# Editing a minibinder against a Dysgonomonas DUF4476 protein

The target was a DUF4476 domain-containing protein from Dysgonomonas.

Target sequence: MNFYKRIVTLSIVLIVYVNFAYCQSKSEIEDLLIEVSKVPDSKDIIKNQSALKISDYHDEALNILPDFFTDDTKTNVYSKCLKRKLTKGELAIILCDRIEIIPYFELINMQNFTLLFCKDNPNFVEPYLDIIKKQSPAKFRDKYVQWLHSDKRSSTKIYNY

Starting binder sequence: NLEPNQMLIEINIYIEPDGSKVAEIFDAEDGKLLITFTQAPDGKVTGEVAAPERLNDEIIDSLERIARSLFKSGVIEKMAAQQ

Folding the sequences together gives this model.
């Protein structure tokens, strides 16, 4: 009698614990993203301590950050490349790209290989943000998540030594 | 018109007979080759600077990330298959 009740009880506790731990991680990533949103110049995102902390979550951050891609809340982060303030969603895209380079040419509808390039900005993704906004941030998020979990990503994932 | 911190680039991509992926990056204003990135079949990426007078380390690093994004895409393989 007590053996089966103990197994069921332990299973319920484990399920609750796992869900609580996931919610804590998502909440921490969101708080860090809010701190990144206070950086005044987008070129300085890669040096920001909160951005570095998000990067330390690696794959966990890549599974959480896409939930924010569609958040169009304007931040104080100014992009000299785009001559405008970035949205919270655009910061999340930049942070994903800093963790693992995004295959933009597969994920967005590009007609040719002529690109605007911003010479004094380490975030090469910034010229693509207007294309993503025009085409649909929700569509980009869906393609990104599909790619993130694809067999193709597993076979093409390359770590710099 | 372009701002002083901007440039328009054009990228030519192809696969060499040994399976290496190549991205040639040009200044679109005058067609000058800036840099060529090659990804070997084992995944290692190297760059050969063609126009050092137009580049610095920060620009080269950013162009390398563009090339790596291209190499991660299936676009090169799709273009080769259309032949």

All structures and effects on binding below were computed from predicted complexes, and none was measured.

## Mutant 1: E58L

I'd call E58L a predicted winner for binding the target. On the binder's first helix, E58 had made no steady contact, whereas leucine lay against the target's D120 and P122. Removing a negative charge near an aspartate and covering a proline ring plausibly outweighed the loss of a hydrogen bond from binder N5 to D120. This became the working design.

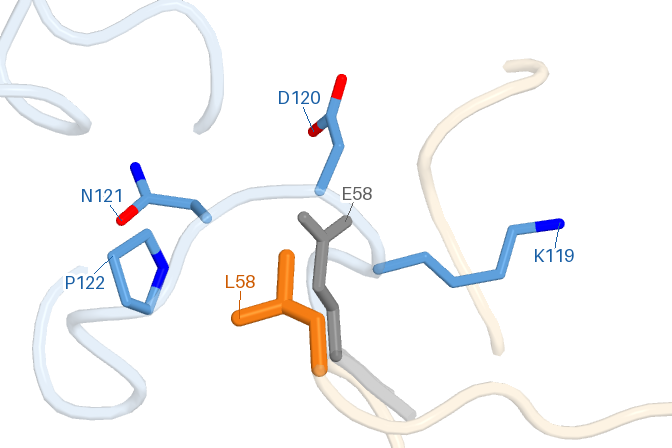
E58L beside target K119, D120, N121 and P122, with the old side chain gray, the new one orange and target residues blue. The close-ups each come from a single predicted structure, whose polar contacts are dashed; the text goes by what most predictions agree on, which may be fewer bonds.

## Mutant 2: S69Q

A quick pass on S69Q suggested that it badly hurt predicted binding. Serine, further along the same helix, had hydrogen-bonded to the backbone of target I102 and Y104 and touched F105 and F124. Glutamine gave up those bonds and met I101, P103 and I158 instead, while binder R65 lost its salt bridge to target D97. The longer side chain probably could not fit where the hydroxyl had sat. The edit was dropped.

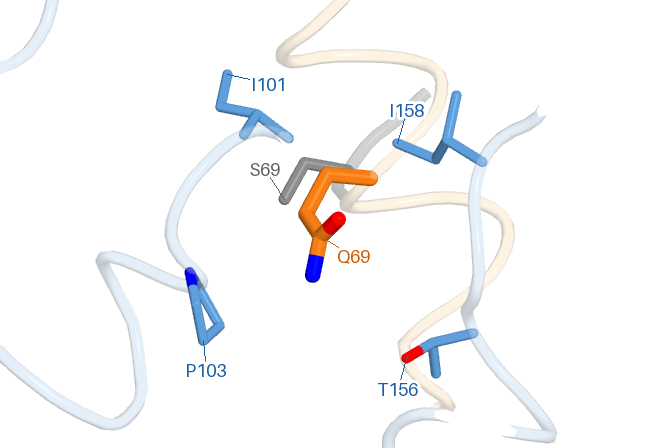
S69Q with target I101, P103, T156 and I158, the old binder overlaid on the new pose.

## Mutant 3: I59E

Under I59E, predicted binding to the target was improved. Like isoleucine, this helix glutamate rested against target F117 and K119, though it brought a like charge near D120. Elsewhere, binder Q6, Q39 and N56 gained hydrogen bonds to the target's C81 backbone, N160 and D120, respectively, and binder P4 lost one to K119. The local contacts did not clearly explain the gain. I59E joined the working design.

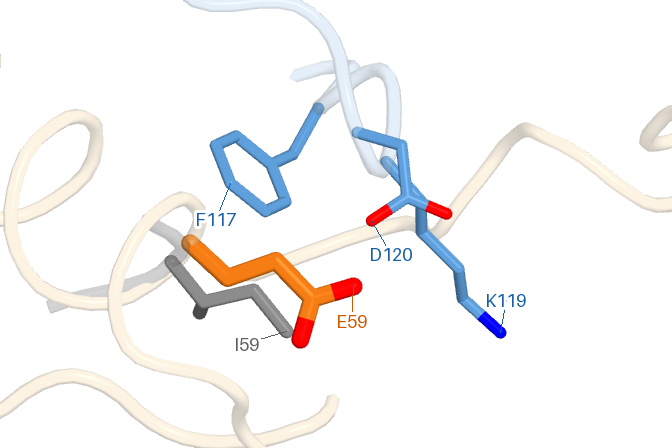
I59E near target F117, K119 and D120.

## Mutant 4: S73L

S73L probably left the binder holding the target far less tightly, as the prediction yielded no reliable complex. In the loop after the first helix, serine had touched target F105 and E106 and hydrogen-bonded to the E106 backbone. Leucine is bulkier and has no hydroxyl, a likely problem so close to the target's main chain, though new contacts could not be assessed. Serine stayed.

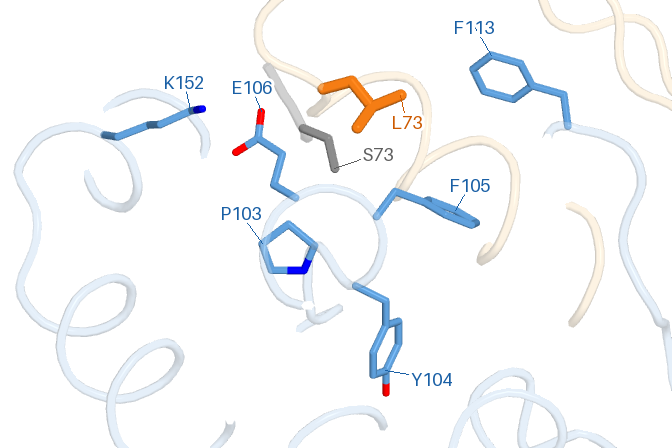
S73L among target P103, Y104, F105, E106, F113 and K152.

## Mutant 5: L70E

L70E made predicted binding much weaker. Near the end of the first helix, leucine had contacted both F105 and F113 of the target, but glutamate reached only F105. Placing a carboxylate against this aromatic patch likely cost both nonpolar contact and the water that the charge needs. The edit was discarded.

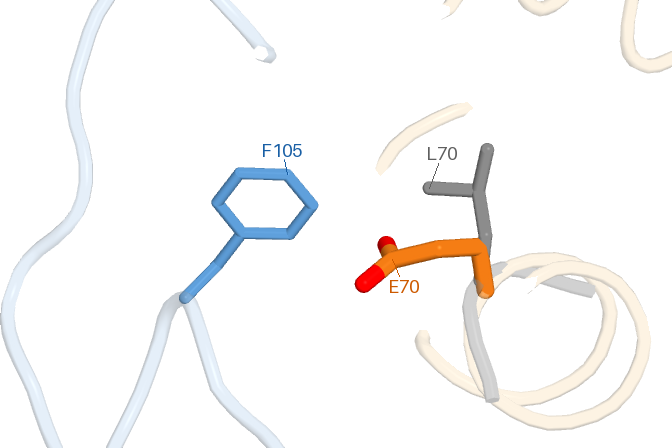
L70E beside target F105, with the old binder superimposed on the new pose.

## Mutant 6: S62L

I'd call S62L a heavy loser for predicted binding. This helix serine had touched target F117 and hydrogen-bonded to the N121 backbone. Leucine met F117, N121 and P122 but made no such bond, and binder S73 slipped away from target F105. The larger side chain may have wedged the helix off the surface, so added contact did not mean a better fit. It was not kept.

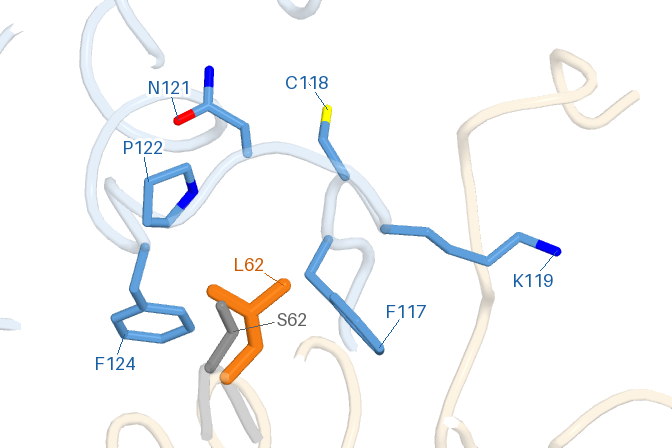
S62L surrounded by target F117, C118, K119, N121, P122 and F124.

## Mutant 7: S69N

At a quick pass, S69N seemed to hurt predicted binding severely. Asparagine kept serine's hydrogen bond to the target's I102 backbone but lost the one to Y104, and it traded F124 for I101 and P103. Binder R65 again lost its salt bridge, and binder L58 left target P122. Even this shorter amide was apparently too large for the site. The working design was unchanged.

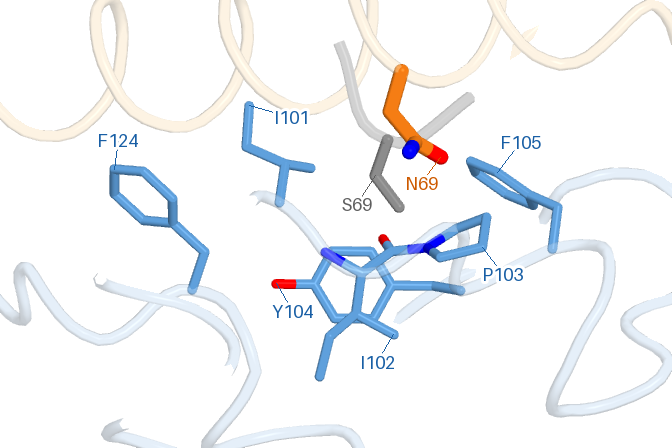
S69N alongside target I101 through F105 and F124.

## Mutant 8: I11L+L63I

Under I11L+L63I, modelled binding was roughly preserved. On the binder's first strand, L11 kept isoleucine's backbone pairing with target F113 and its contact with L115. On the helix, I63 met target F117 as leucine had. Both swaps conserved size and nonpolar character, which probably explains why the pair was tolerated. Neither was carried forward.

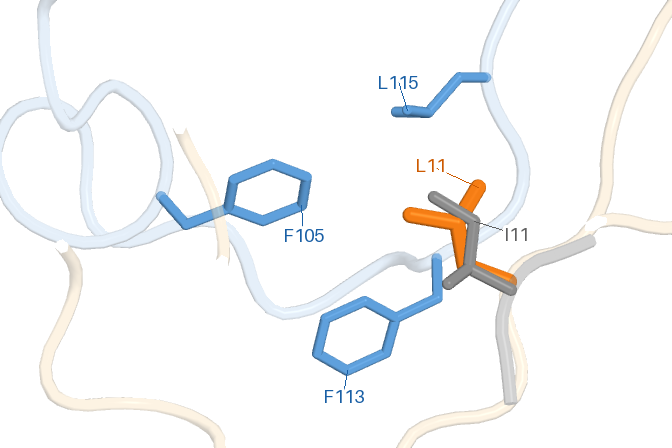
I11L with target F105, F113 and L115.

## Mutant 9: E10D+R65I

E10D+R65I probably left the binder attached less tightly, going by the prediction. On the first strand, aspartate retained glutamate's hydrogen bond to target T114. On the helix, isoleucine forfeited arginine's salt bridge and hydrogen bond to target D97, while escaping the like charge of R98 and gaining Y104, I158 and Y159 as neighbours. Binder I66 also lost target F117 and F124. R65I looked the likelier cause, but it was not tested alone. Both edits were dropped.

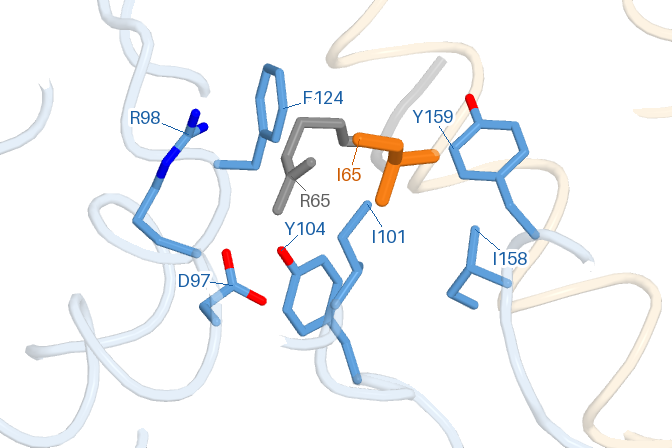
R65I amid target D97, R98, I101, Y104, F124, I158 and Y159.

## Mutant 10: S62N+S69N

S62N+S69N made computed binding far weaker. N62 preserved serine's contact with target F117 and its bond to the N121 backbone, and added F124. N69 bonded to the backbone of target I102 and F105 in place of I102 and Y104, and binder R65 lost its bonds to D97. S69N alone had already fared very poorly, so this mutant said little about N62. Both serines remained.

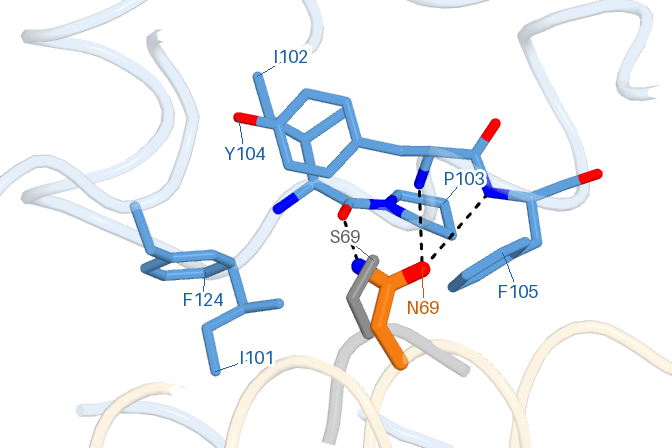
S69N in the double mutant, with target I101 through F105 and F124.

## Mutant 11: E10P

I'd call E10P a major predicted loser, since no trustworthy bound arrangement emerged. Glutamate had hydrogen-bonded to target T114, between binder I9 and I11, whose backbones paired with target L115 and F113. Proline lacks a backbone NH and fits poorly within a strand, so it probably disrupted this pairing as well as removing the side-chain bond. The edit was rejected.

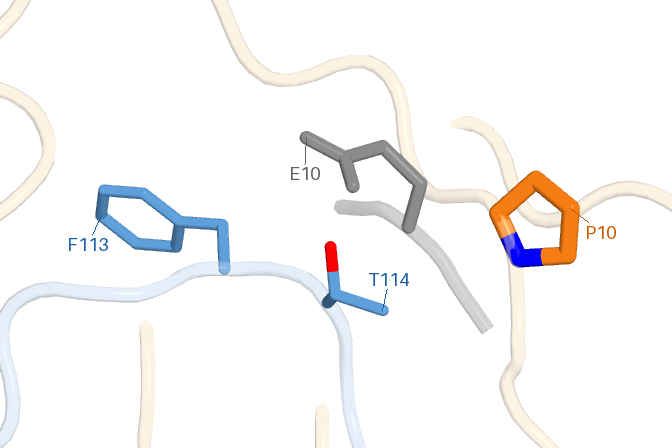
E10P opposite target F113 and T114.

## Mutant 12: M7W

On a quick pass, M7W seemed to hurt modelled binding greatly. Tryptophan kept this strand position's backbone bond to target F117 and methionine's contacts with F117 and K119, while binder K72 gained a contact with target W147. These contacts did not explain the drop, although a rigid indole may fit less easily than a flexible methionine. M7 stayed.

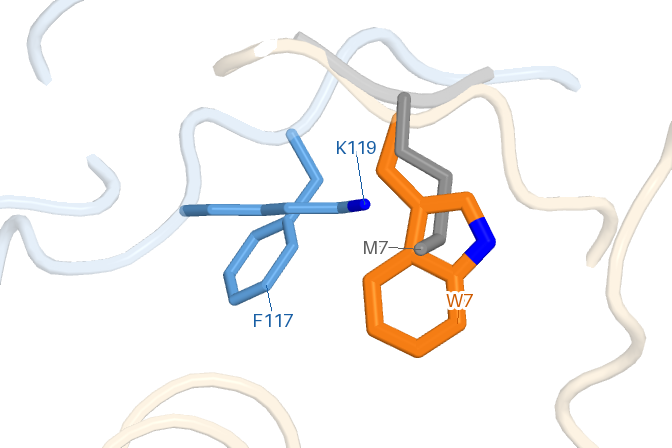
M7W next to target F117 and K119.

## Mutant 13: L63V

Under L63V, predicted binding was impaired. Valine still touched target F117 from the helix, and no contact changes elsewhere accounted for the result. Isoleucine, also branched near the backbone, had been tolerated here alongside I11L, so valine's smaller size seemed the likelier problem. The working design kept leucine.

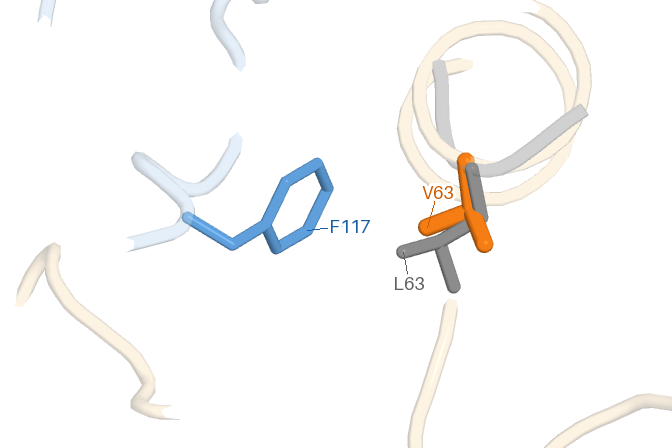
L63V facing target F117.

## Mutant 14: I11E+I66F

I11E+I66F probably left the binder gripping the target less tightly, as modelled. E11 still touched target F113 but lost the backbone pairing with it and the contact with L115. On the helix, F66 kept target F124 but exchanged F117 for F105 and L115, and binder S73 lost its bond to the E106 backbone. A charge on the strand's nonpolar face or crowding by the ring could have been responsible. Neither edit was retained.

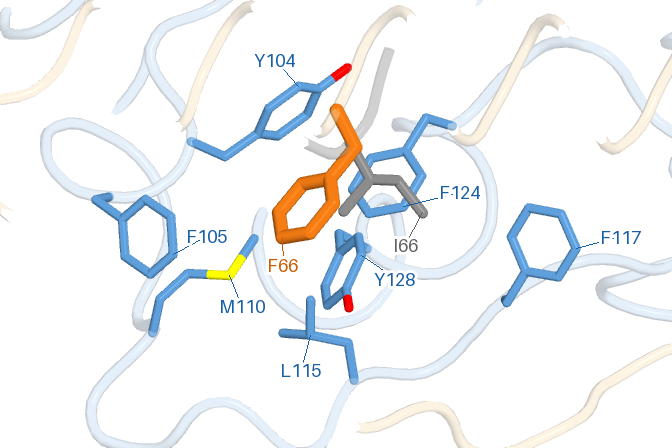
I66F among target Y104, F105, M110, L115, F117, F124 and Y128.

## Mutant 15: E59M

E59M made predicted binding little different. Methionine kept the contacts with target F117 and K119 and removed the like charge near D120, while binder N56 lost its bond to D120. A negative charge thus appeared unnecessary here. Glutamate and methionine share a flexible, unbranched stem, which may suit this spot better than the original isoleucine. E59 remained.

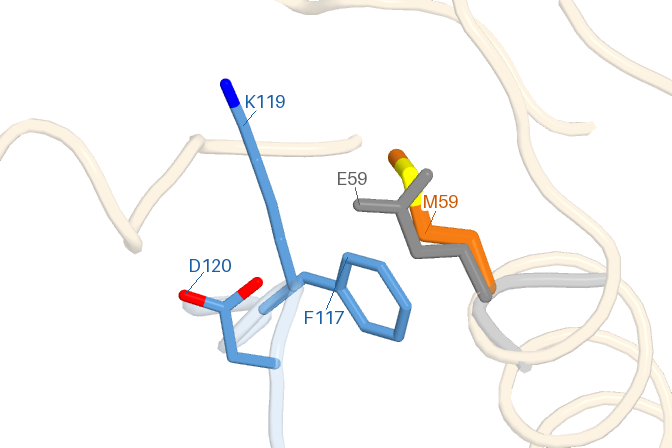
E59M near target F117, K119 and D120.

## Mutant 16: Q39M

I'd call Q39M about neutral for predicted binding. On the binder's third strand, glutamine's hydrogen bond to target N160 gave way to a methionine contact with Y159, and binder R68 and K72 also gained contacts at the target's C-terminal end. The Q39 bond had vanished in many earlier mutants, and it now looked dispensable or easily replaced. The edit was not adopted.

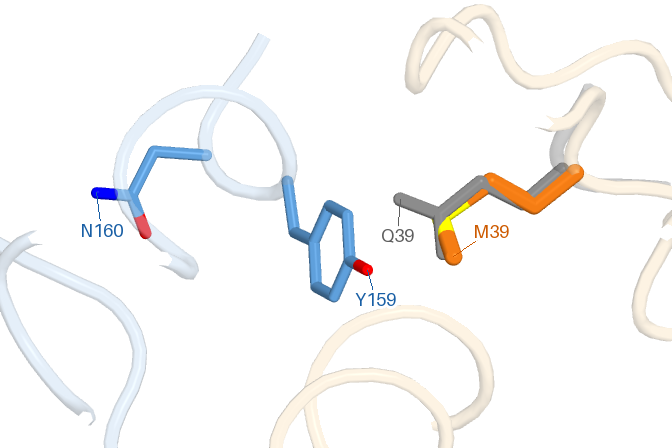
Q39M beside target Y159 and N160.

## Mutant 17: I13P+S62G

A quick pass on I13P+S62G suggested that it helped predicted binding. P13 kept isoleucine's contact with target F113 and lay beyond the stretch of strand paired with the target, perhaps why proline was tolerated here. G62 gave up serine's bond to the N121 backbone and only grazed target F117 and F124. Less bulk may have let the helix settle better, but the contacts showed no clear gain, and neither edit could be credited alone. Both entered the working design.

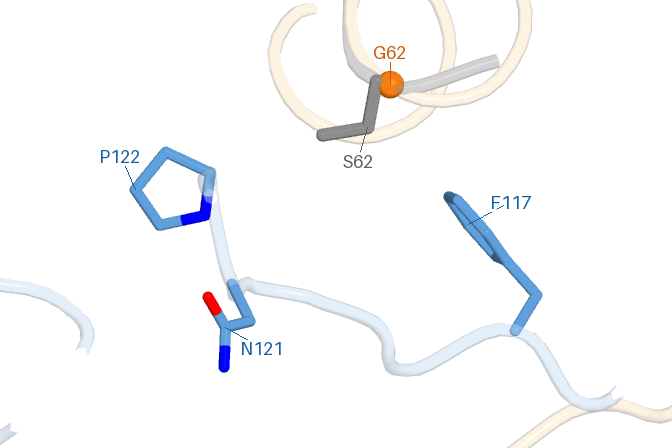
S62G with target F117, N121 and P122.

## What the target wants from a binder

The best design combined I13P+E58L+I59E+S62G. Its interface was confidently modelled, and its predicted binding was far better than that of the start.

Final binder sequence: NLEPNQMLIEINPYIEPDGSKVAEIFDAEDGKLLITFTQAPDGKVTGEVAAPERLNDLEIDGLERIARSLFKSGVIEKMAAQQ

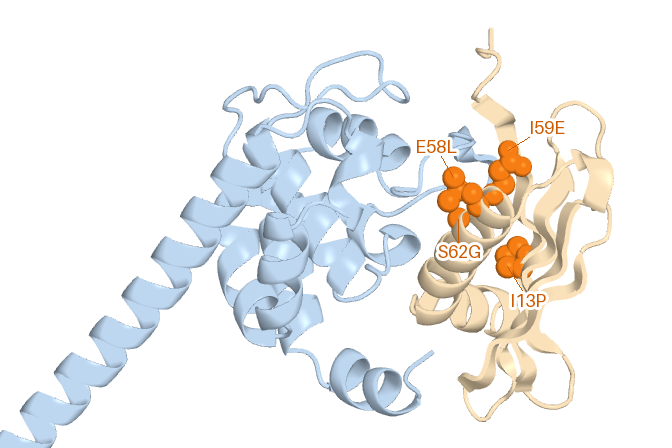
The final complex, with the target pale blue, the binder pale orange and side chains that differ from the start shown as orange spheres.

The predictions favored a binder strand whose M7, I9 and I11 paired backbone to backbone with target F117, L115 and F113. This strand suited methionine at 7, an aliphatic residue at 11 and a hydrogen-bonding partner for target T114 at 10. Tryptophan at 7 and proline at 10 were changes to avoid.

Beside the strand, binder L63, I66, L70, V75 and M79 covered the target's aromatic patch of F105, F113 and F117. The predictions favored medium-sized nonpolar residues there, and disfavored shrinking 63 or charging 70. At the patch's edge, they preferred leucine at 58 against target P122 and either glutamate or methionine at 59.

Where the binder approached the target's backbone, they favored small residues: serine at 69 and 73, and serine or, together with P13, glycine at 62. Binder R65 also looked worth keeping for its salt bridge to target D97. Above all, the predictions argued against adding bulk at 62, 69 or 73.